# Side-chain edits in a minibinder against MotE

The binder covers a largely helical surface of MotE, a flagellar motility protein from Persephonella that acts as a chaperone for MotC folding. This surface mixes nonpolar side chains with several lysines, a few acidic residues and short loops. The 90-residue minibinder meets it mainly through its second and third helices.

Target sequence: MRFLIGNVSLLLLFSIAKGETNTVSPSKLEIDREIKRLEKLREEIKNLISKNQKLLKKIEEEKKKLAEERKKFEEELKKIEKERYKKLAKVFEKAVDEDPELAAERISKMDPVKAAYIVYNMKESKAGVLMDYVDPKQASKIVKIISQIKKRNKN

Starting binder sequence: SGGSSEEDAVARRALLAAIDEAEAAIRKINETVRAGRPIPQADRETFSAAADRYLDEVEKYPAEGDLPVRRRMVKVNKGAIGVLFAIDDE

This is the structural model for those sequences.
Amino acid sequence: MRFLIGNVSLLLLFSIAKGETNTVSPSKLEIDREIKRLEKLREEIKNLISKNQKLLKKIEEEKKKLAEERKKFEEELKKIEKERYKKLAKVFEKAVDEDPELAAERISKMDPVKAAYIVYNMKESKAGVLMDYVDPKQASKIVKIISQIKKRNKN
Amino acid sequence: SGGSSEEDAVARRALLAAIDEAEAAIRKINETVRAGRPIPQADRETFSAAADRYLDEVEKYPAEGDLPVRRRMVKVNKGAIGVLFAIDDE
Repeated sequence: MRFLIGNVSLLLLFSIAKGETNTVSPSKLEIDREIKRLEKLREEIKNLISKNQKLLKKIEEEKKKLAEERKKFEEELKKIEKERYKKLAKVFEKAVDEDPELAAERISKMDPVKAAYIVYNMKESKAGVLMDYVDPKQASKIVKIISQIKKRNKN
Repeated sequence: SGGSSEEDAVARRALLAAIDEAEAAIRKINETVRAGRPIPQADRETFSAAADRYLDEVEKYPAEGDLPVRRRMVKVNKGAIGVLFAIDDE
């Protein structure tokens, strides 16, 4: 069994080792067969290129969809955060009505960026009353942050 | 502290000058808003620059224990917030 399997391959290797492949011209039949093999390989490569181009297009479409979904999610998060600060602003409006000095103390102890977003969403009259009770340096810091927020949103 | 008395006097004058400029810019915008006219871009830029200078001078002279200056700061801060609300309504 091993002897028969190797016969054709061994004869080819033997010819190569003697350099007979260099001196023997292929028959017209062997050339025709080689041309058909190359044409089939060319077609297979063409099909692979087409398949890869389709896959690349599909990947590009999925990347676009993912980018759109990410943008929508970011917009939804911004909406939720905006609604939370509107609700907090209404809480602070009531707190100003009840005890403006305590409301000012609370606004002064929190993160100044959060304080600015709350004041930004308050009614102007209530924000004015609140800021009357905030230390003037802290109030100017809140004003600065509100101004910076508006500049960023405008651009 | 006696060693910084001249520096405090210079910083105090600079803050008061910045307050005057900010108040002038605020008044001009408030007049425009009361008249029902749109706020000109030049007036918005003048206010922004005056507010920025005011806020920079507050960092140099916070007016600790200076009740007259602190009263002026309260008024300017309130006016500045009012202008920021007016700009947002447009």

Every structure and outcome here comes from computation rather than experiment. Each trial edits the best design so far, called the template, and is compared with it.

## 1. V74Q and I81L

Together, V74Q and I81L in helix 3 give a large predicted gain. Binder V74 rests against target P136, whereas Q74 lies against target D132 and hydrogen bonds to its backbone. At binder position 81, the nonpolar contacts move from target M131 and V143 to V119 and A127. Binder Y54 also picks up a contact with target S140. The new hydrogen bond may help, but neither edit is isolated. Both enter the template.

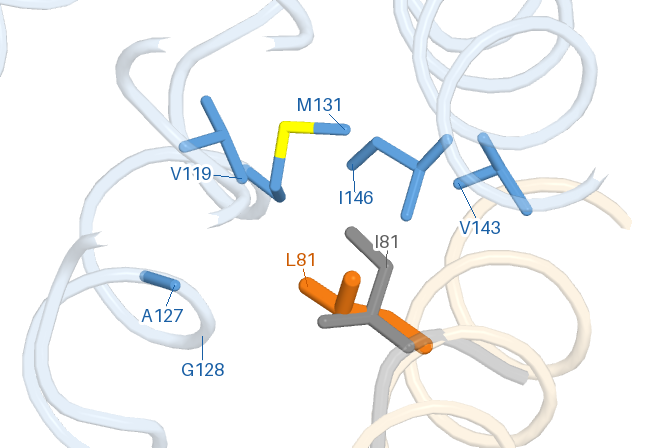
I81L near target V119, A127, M131 and V143, with the old side chain in gray, the new one in orange and target residues in blue. These views use one predicted model apiece and draw its polar contacts as dashes; the discussion ignores those that don't recur across predictions.

## 2. R44A and N77Y

The pair R44A and N77Y is predicted to be strongly deleterious. In the template, R44 in helix 2 sits near the like charge of target K154, while N77 in helix 3 hydrogen bonds to the backbone of target P136 and touches A139 and S140. The variant cannot be placed reliably on the target. Since removing a repulsion should do little harm, the bulky tyrosine is the likelier cause. Neither edit is kept.

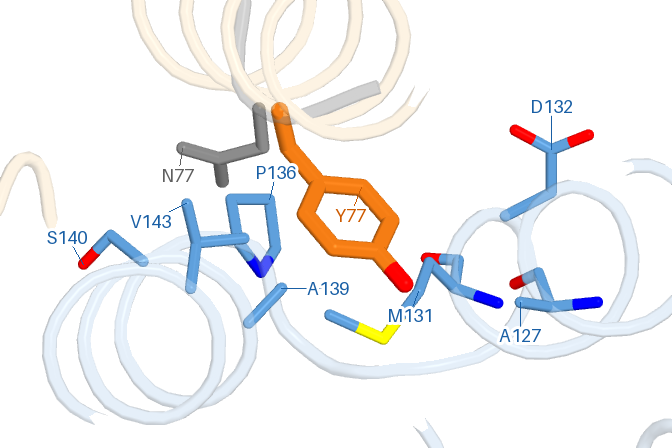
N77Y, with the variant laid onto the template's pose, near target M131, P136, A139 and S140.

## 3. L84E

L84E in helix 3 underperforms in silico and is dropped. The leucine lies against target I146, S147 and K150, with a backbone hydrogen bond to K150. Glutamate keeps these contacts and adds a hydrogen bond to S147 and a salt bridge to K150, so the contacts alone do not explain the loss. Stripping water from a carboxylate beside nonpolar I146 may cost more than the new bonds repay.

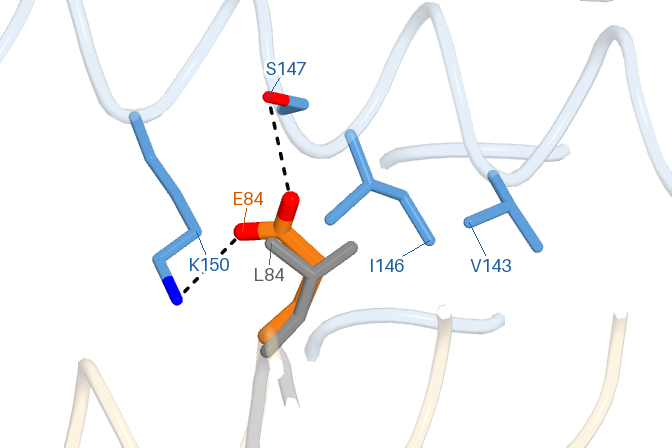
L84E beside target V143, I146, S147 and K150.

## 4. L55D and N77Q

Combining L55D with N77Q brings a large predicted loss. Binder L55 in helix 2 normally leans on target S140 and K144, close to where binder N77 meets the target backbone. No dependable bound arrangement emerges for the variant. Aspartate puts a charge in place of a nonpolar contact, and glutamine may push the amide beyond its backbone partner. Either could be responsible, and the template stands.

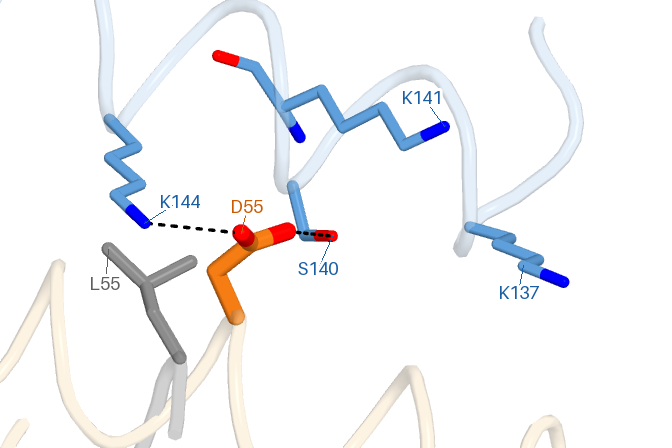
L55D with target K137, S140, K141 and K144.

## 5. K78N and L81F

With K78N and L81F in helix 3, the design underperforms by a wide margin in silico. Template K78 touches target G128 and forms a salt bridge with D132, while binder L81 meets target V119 and A127. The variant's placement is too uncertain to read contacts from. Asparagine lacks lysine's charge and reach, and phenylalanine may crowd the interface, but these effects cannot be separated. Both edits are discarded.

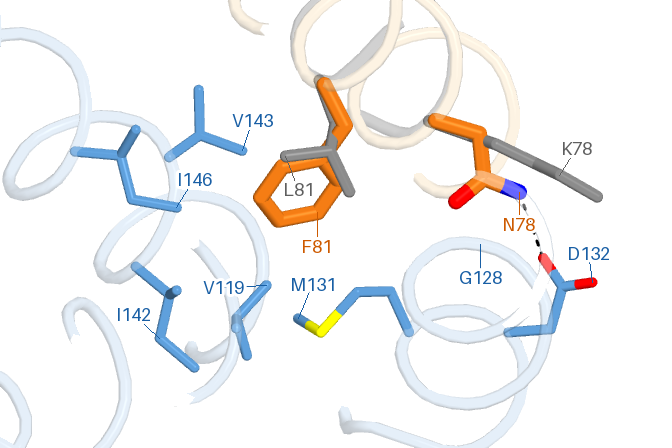
K78N and L81F among target V119, G128, M131, D132 and V143.

## 6. L84A

L84A is predicted to be deleterious. Alanine still touches target K150, but gives up I146, S147 and the backbone hydrogen bond. A new contact between binder D88 and target K150 evidently does not compensate. Taken with L84E, this suggests that the site favors a side chain that is both nonpolar and long enough to reach across the target helix. Leucine stays.

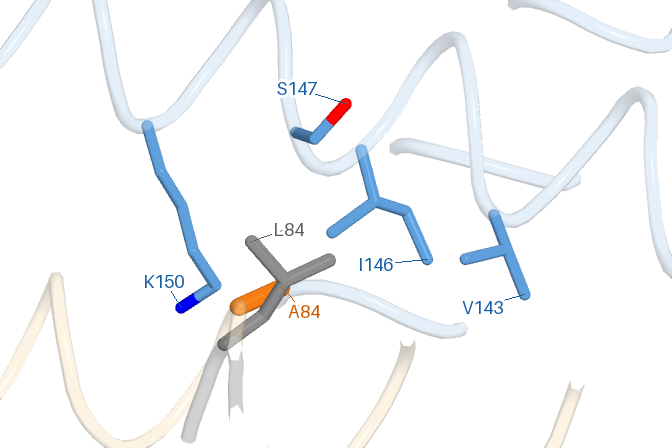
L84A facing target V143, I146, S147 and K150.

## 7. F85R

F85R in helix 3 outperforms the template in silico. The phenylalanine ring rests on target E124 and A127. Arginine lies along target Y120 and E124 and hydrogen bonds to the backbone of V119, Y120 and M122. Carbonyls at the end of a helix often lack partners, which probably suits the guanidinium group. Elsewhere, binder L81 loses its contacts with target V119 and A127, and binder R44 is no longer close to target K154. R85 is carried forward.

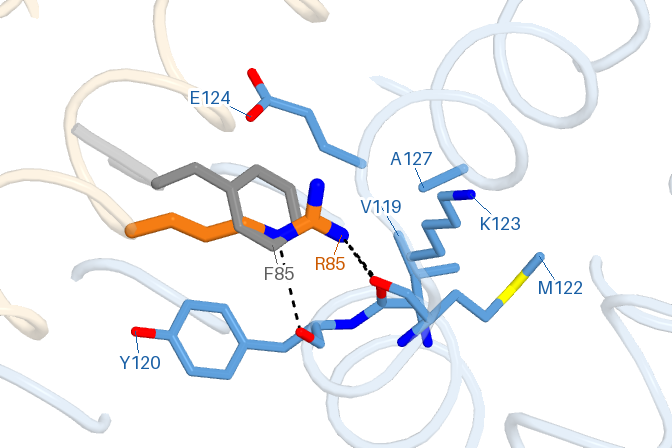
F85R with target V119, Y120, M122, E124 and A127.

## 8. R70H

R70H in helix 3 is predicted to be neutral. Arginine forms a salt bridge with target D135 and touches P136, and histidine keeps only the proline contact. The salt bridge therefore seems to add little, perhaps because water competes well for both charges. With no clear gain, the template retains R70.

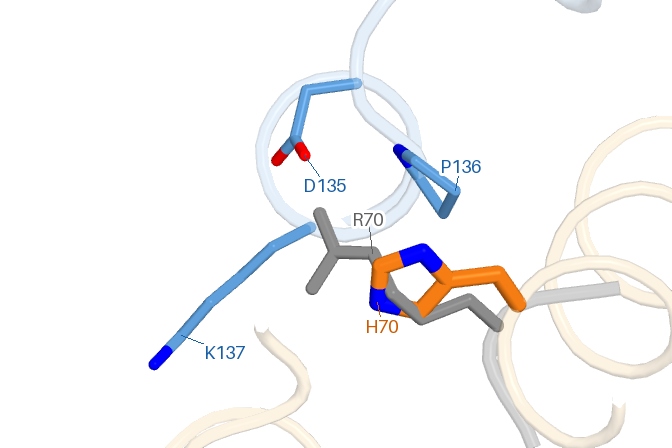
R70H next to target D135, P136 and K137.

## 9. R85Y

R85Y gives a predicted loss. Tyrosine hydrogen bonds to the backbone of target V119 and M122 and lies against E124 and A127, but loses arginine's hold on Y120. Binder L81 regains target V119 and A127, while binder R44 again approaches target K154. A lone hydroxyl probably serves this cluster of carbonyls less well than a charged guanidinium does. R85 remains.

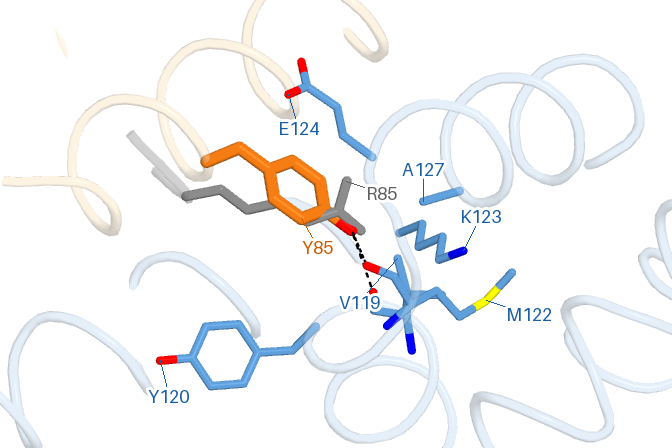
R85Y near target V119, Y120, M122, E124 and A127.

## 10. Q74F

Q74F is predicted to be strongly deleterious and is not kept. The ring touches target M131, D132 and P136, but cannot reproduce glutamine's hydrogen bond to the D132 backbone. Binder K78 also stops resting against target D132, and binder R44 moves near target K154. Broader nonpolar contact appears to be a poor exchange for a well-placed polar bond here.

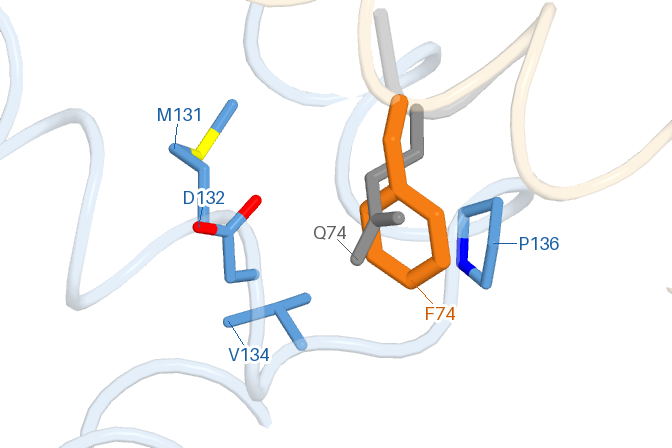
Q74F beside target M131, D132, V134 and P136.

## 11. K78Y

A large predicted loss follows K78Y. Lysine lies across target G128 and D132 and pairs with the aspartate's charge. Tyrosine keeps G128 but trades D132 for E124, hydrogen bonding to its backbone, and binder L84 loses its packing against target K150. The salt bridge to D132 seems much harder to spare than the one to D135, although the ring's bulk may also contribute. The template keeps K78.

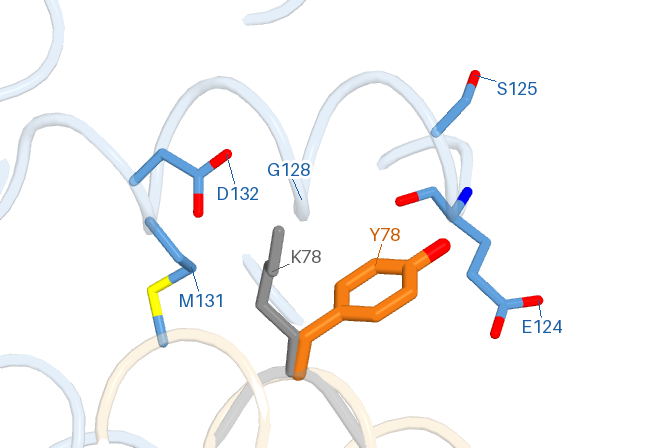
K78Y with target E124, G128, M131 and D132.

## 12. D88V

D88V in helix 3 underperforms severely in silico. The aspartate sits against target Y120 and K150, making a hydrogen bond to the tyrosine and a salt bridge to the lysine. With valine, the binder finds no trustworthy position on the target. Valine's side chain can make neither polar interaction, which plausibly accounts for the result. The edit is dropped.

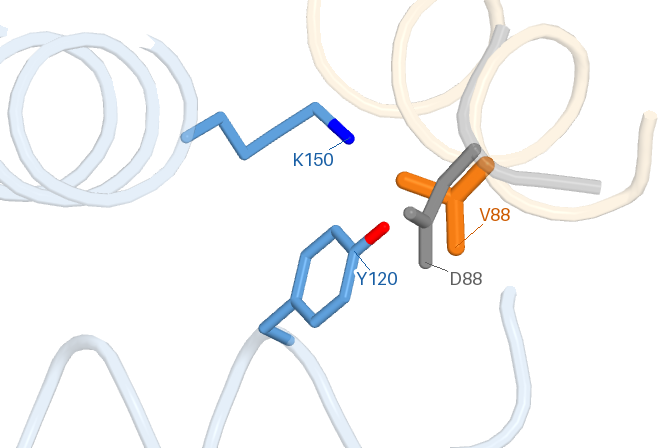
D88V, with the variant laid onto the template's pose, near target Y120 and K150.

## 13. S48Y

S48Y in helix 2 is predicted to be neutral. In this template the serine only grazes target K151. Tyrosine makes fuller contact with that lysine, while binder L84 loses its backbone hydrogen bond to target K150. The changes may offset each other, or this position may simply matter little. S48 is retained.

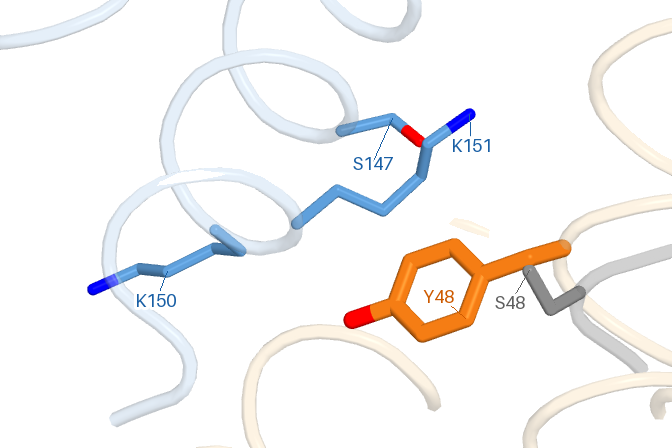
S48Y alongside target S147, K150 and K151.

## 14. R34N and R85W

R34N and R85W together yield a predicted loss. Binder position 34, in helix 1, has no lasting target contact with either side chain. W85 covers target Y120, E124 and A127 but makes none of arginine's backbone hydrogen bonds, and binder R44 comes close to target K154. Those missing bonds are the likelier explanation, in line with R85Y, though an indirect effect of R34N cannot be excluded. Neither edit is adopted.

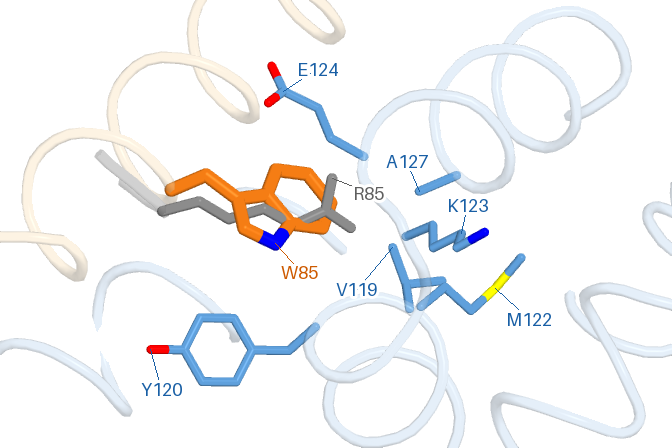
R85W among target V119, Y120, M122, E124 and A127.

## 15. L84K and D88N

L84K with D88N is predicted to be strongly deleterious. Binder K84 still meets target I146 and S147 and hydrogen bonds to the S147 backbone, and binder N88 preserves the hydrogen bond to target Y120. Both positions lose target K150, however, including the salt bridge. Binder R85 also stops lying against target Y120, while binder L81 regains target V119. Adding a positive charge and removing a negative one probably makes this region unwelcoming to K150, though each edit's share is unknown. The template is unchanged.

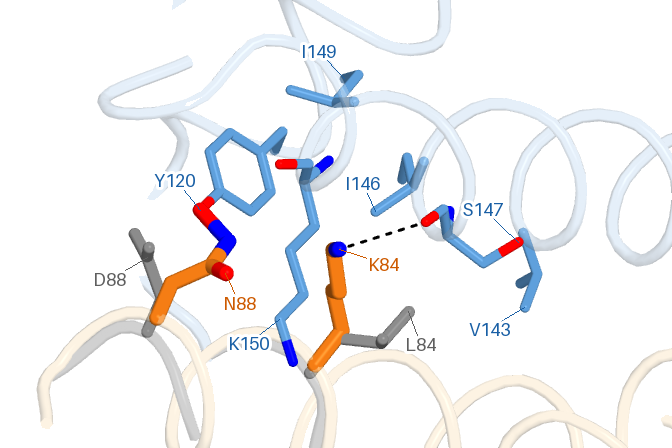
L84K and D88N near target Y120, I146, S147 and K150.

## 16. L55F

L55F is predicted to be beneficial. Phenylalanine keeps leucine's contacts with target S140 and K144 and also reaches V143. The larger ring probably covers nonpolar surface left open since binder position 81 moved off V143 in trial 1. The gain comes even though binder R44 is again near target K154, so that repulsion alone is unlikely to explain the earlier losses. F55 joins the template.

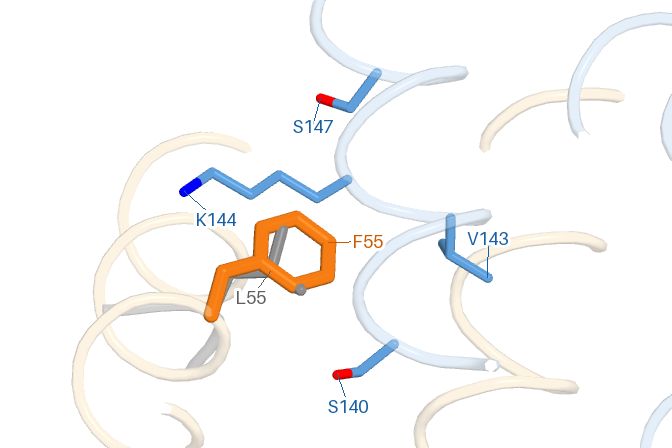
L55F facing target S140, V143, K144 and S147.

## 17. N77F

N77F produces a large predicted loss and is rejected. Asparagine fits against target A139 and S140 while bonding to the P136 backbone, whereas the phenylalanine variant yields no reliable complex. This edit comes alone, so it shows that position 77 is sensitive in its own right. The variants carrying tyrosine or glutamine here fare similarly, consistent with a tight site that suits a short hydrogen-bond donor.

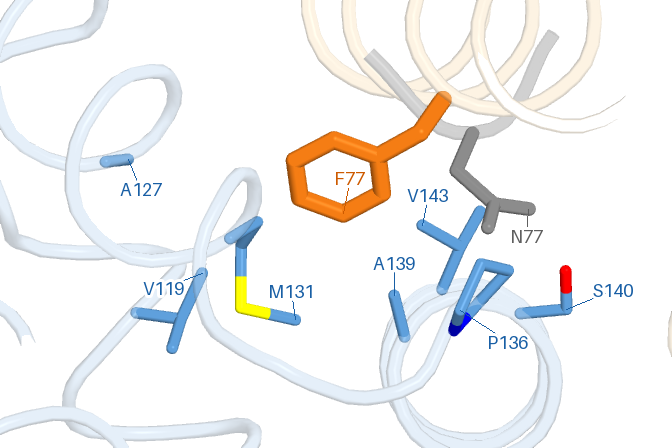
N77F among target M131, P136, A139, S140 and V143.

## The best design

The best design is the template from trial 16, carrying L55F, V74Q, I81L and F85R. It far outperforms the starting binder in silico, and its interface is predicted with confidence.

Final binder sequence: SGGSSEEDAVARRALLAAIDEAEAAIRKINETVRAGRPIPQADRETFSAAADRYFDEVEKYPAEGDLPVRRRMQKVNKGALGVLRAIDDE

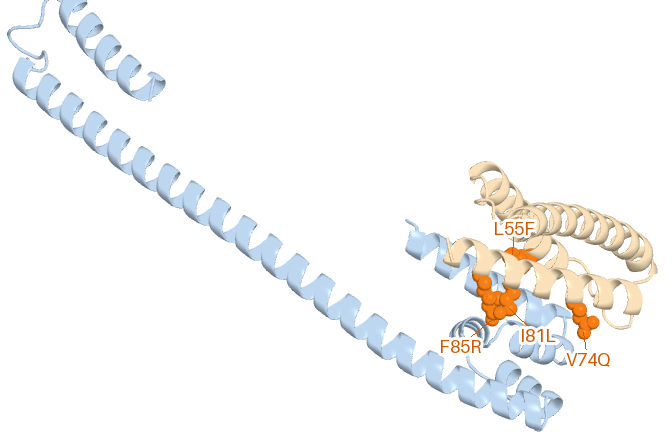
The whole final complex, with the target in pale blue, the binder in pale orange and the side chains that differ from the start as orange spheres.

## What MotE wants from a binder

The predictions favor polar side chains on helix 3 that reach the target's backbone: a compact asparagine at binder position 77 for target P136, glutamine at 74 for target D132, and arginine at 85 for target V119, Y120 and M122. They also favor matched charges, with binder K78 opposite target D132 and binder D88 engaging target K150 and Y120.

Nonpolar side chains are favored along the target helix that runs through S140 and K150. Phenylalanine at binder position 55 extends to target V143, and leucine at 84 covers target I146. Binder positions 48 and 70 each tolerate the one replacement tried. The contribution of binder L81 is unresolved, since it is never edited alone and has no steady contact in the final complex.

The predictions argue against rings at binder positions 74, 77, 78 and 85, against shortening or charging position 84, and against removing the acid at 88. Extra contacts do not guarantee stronger predicted binding, especially when they displace a backbone hydrogen bond or bring a charge onto a nonpolar patch.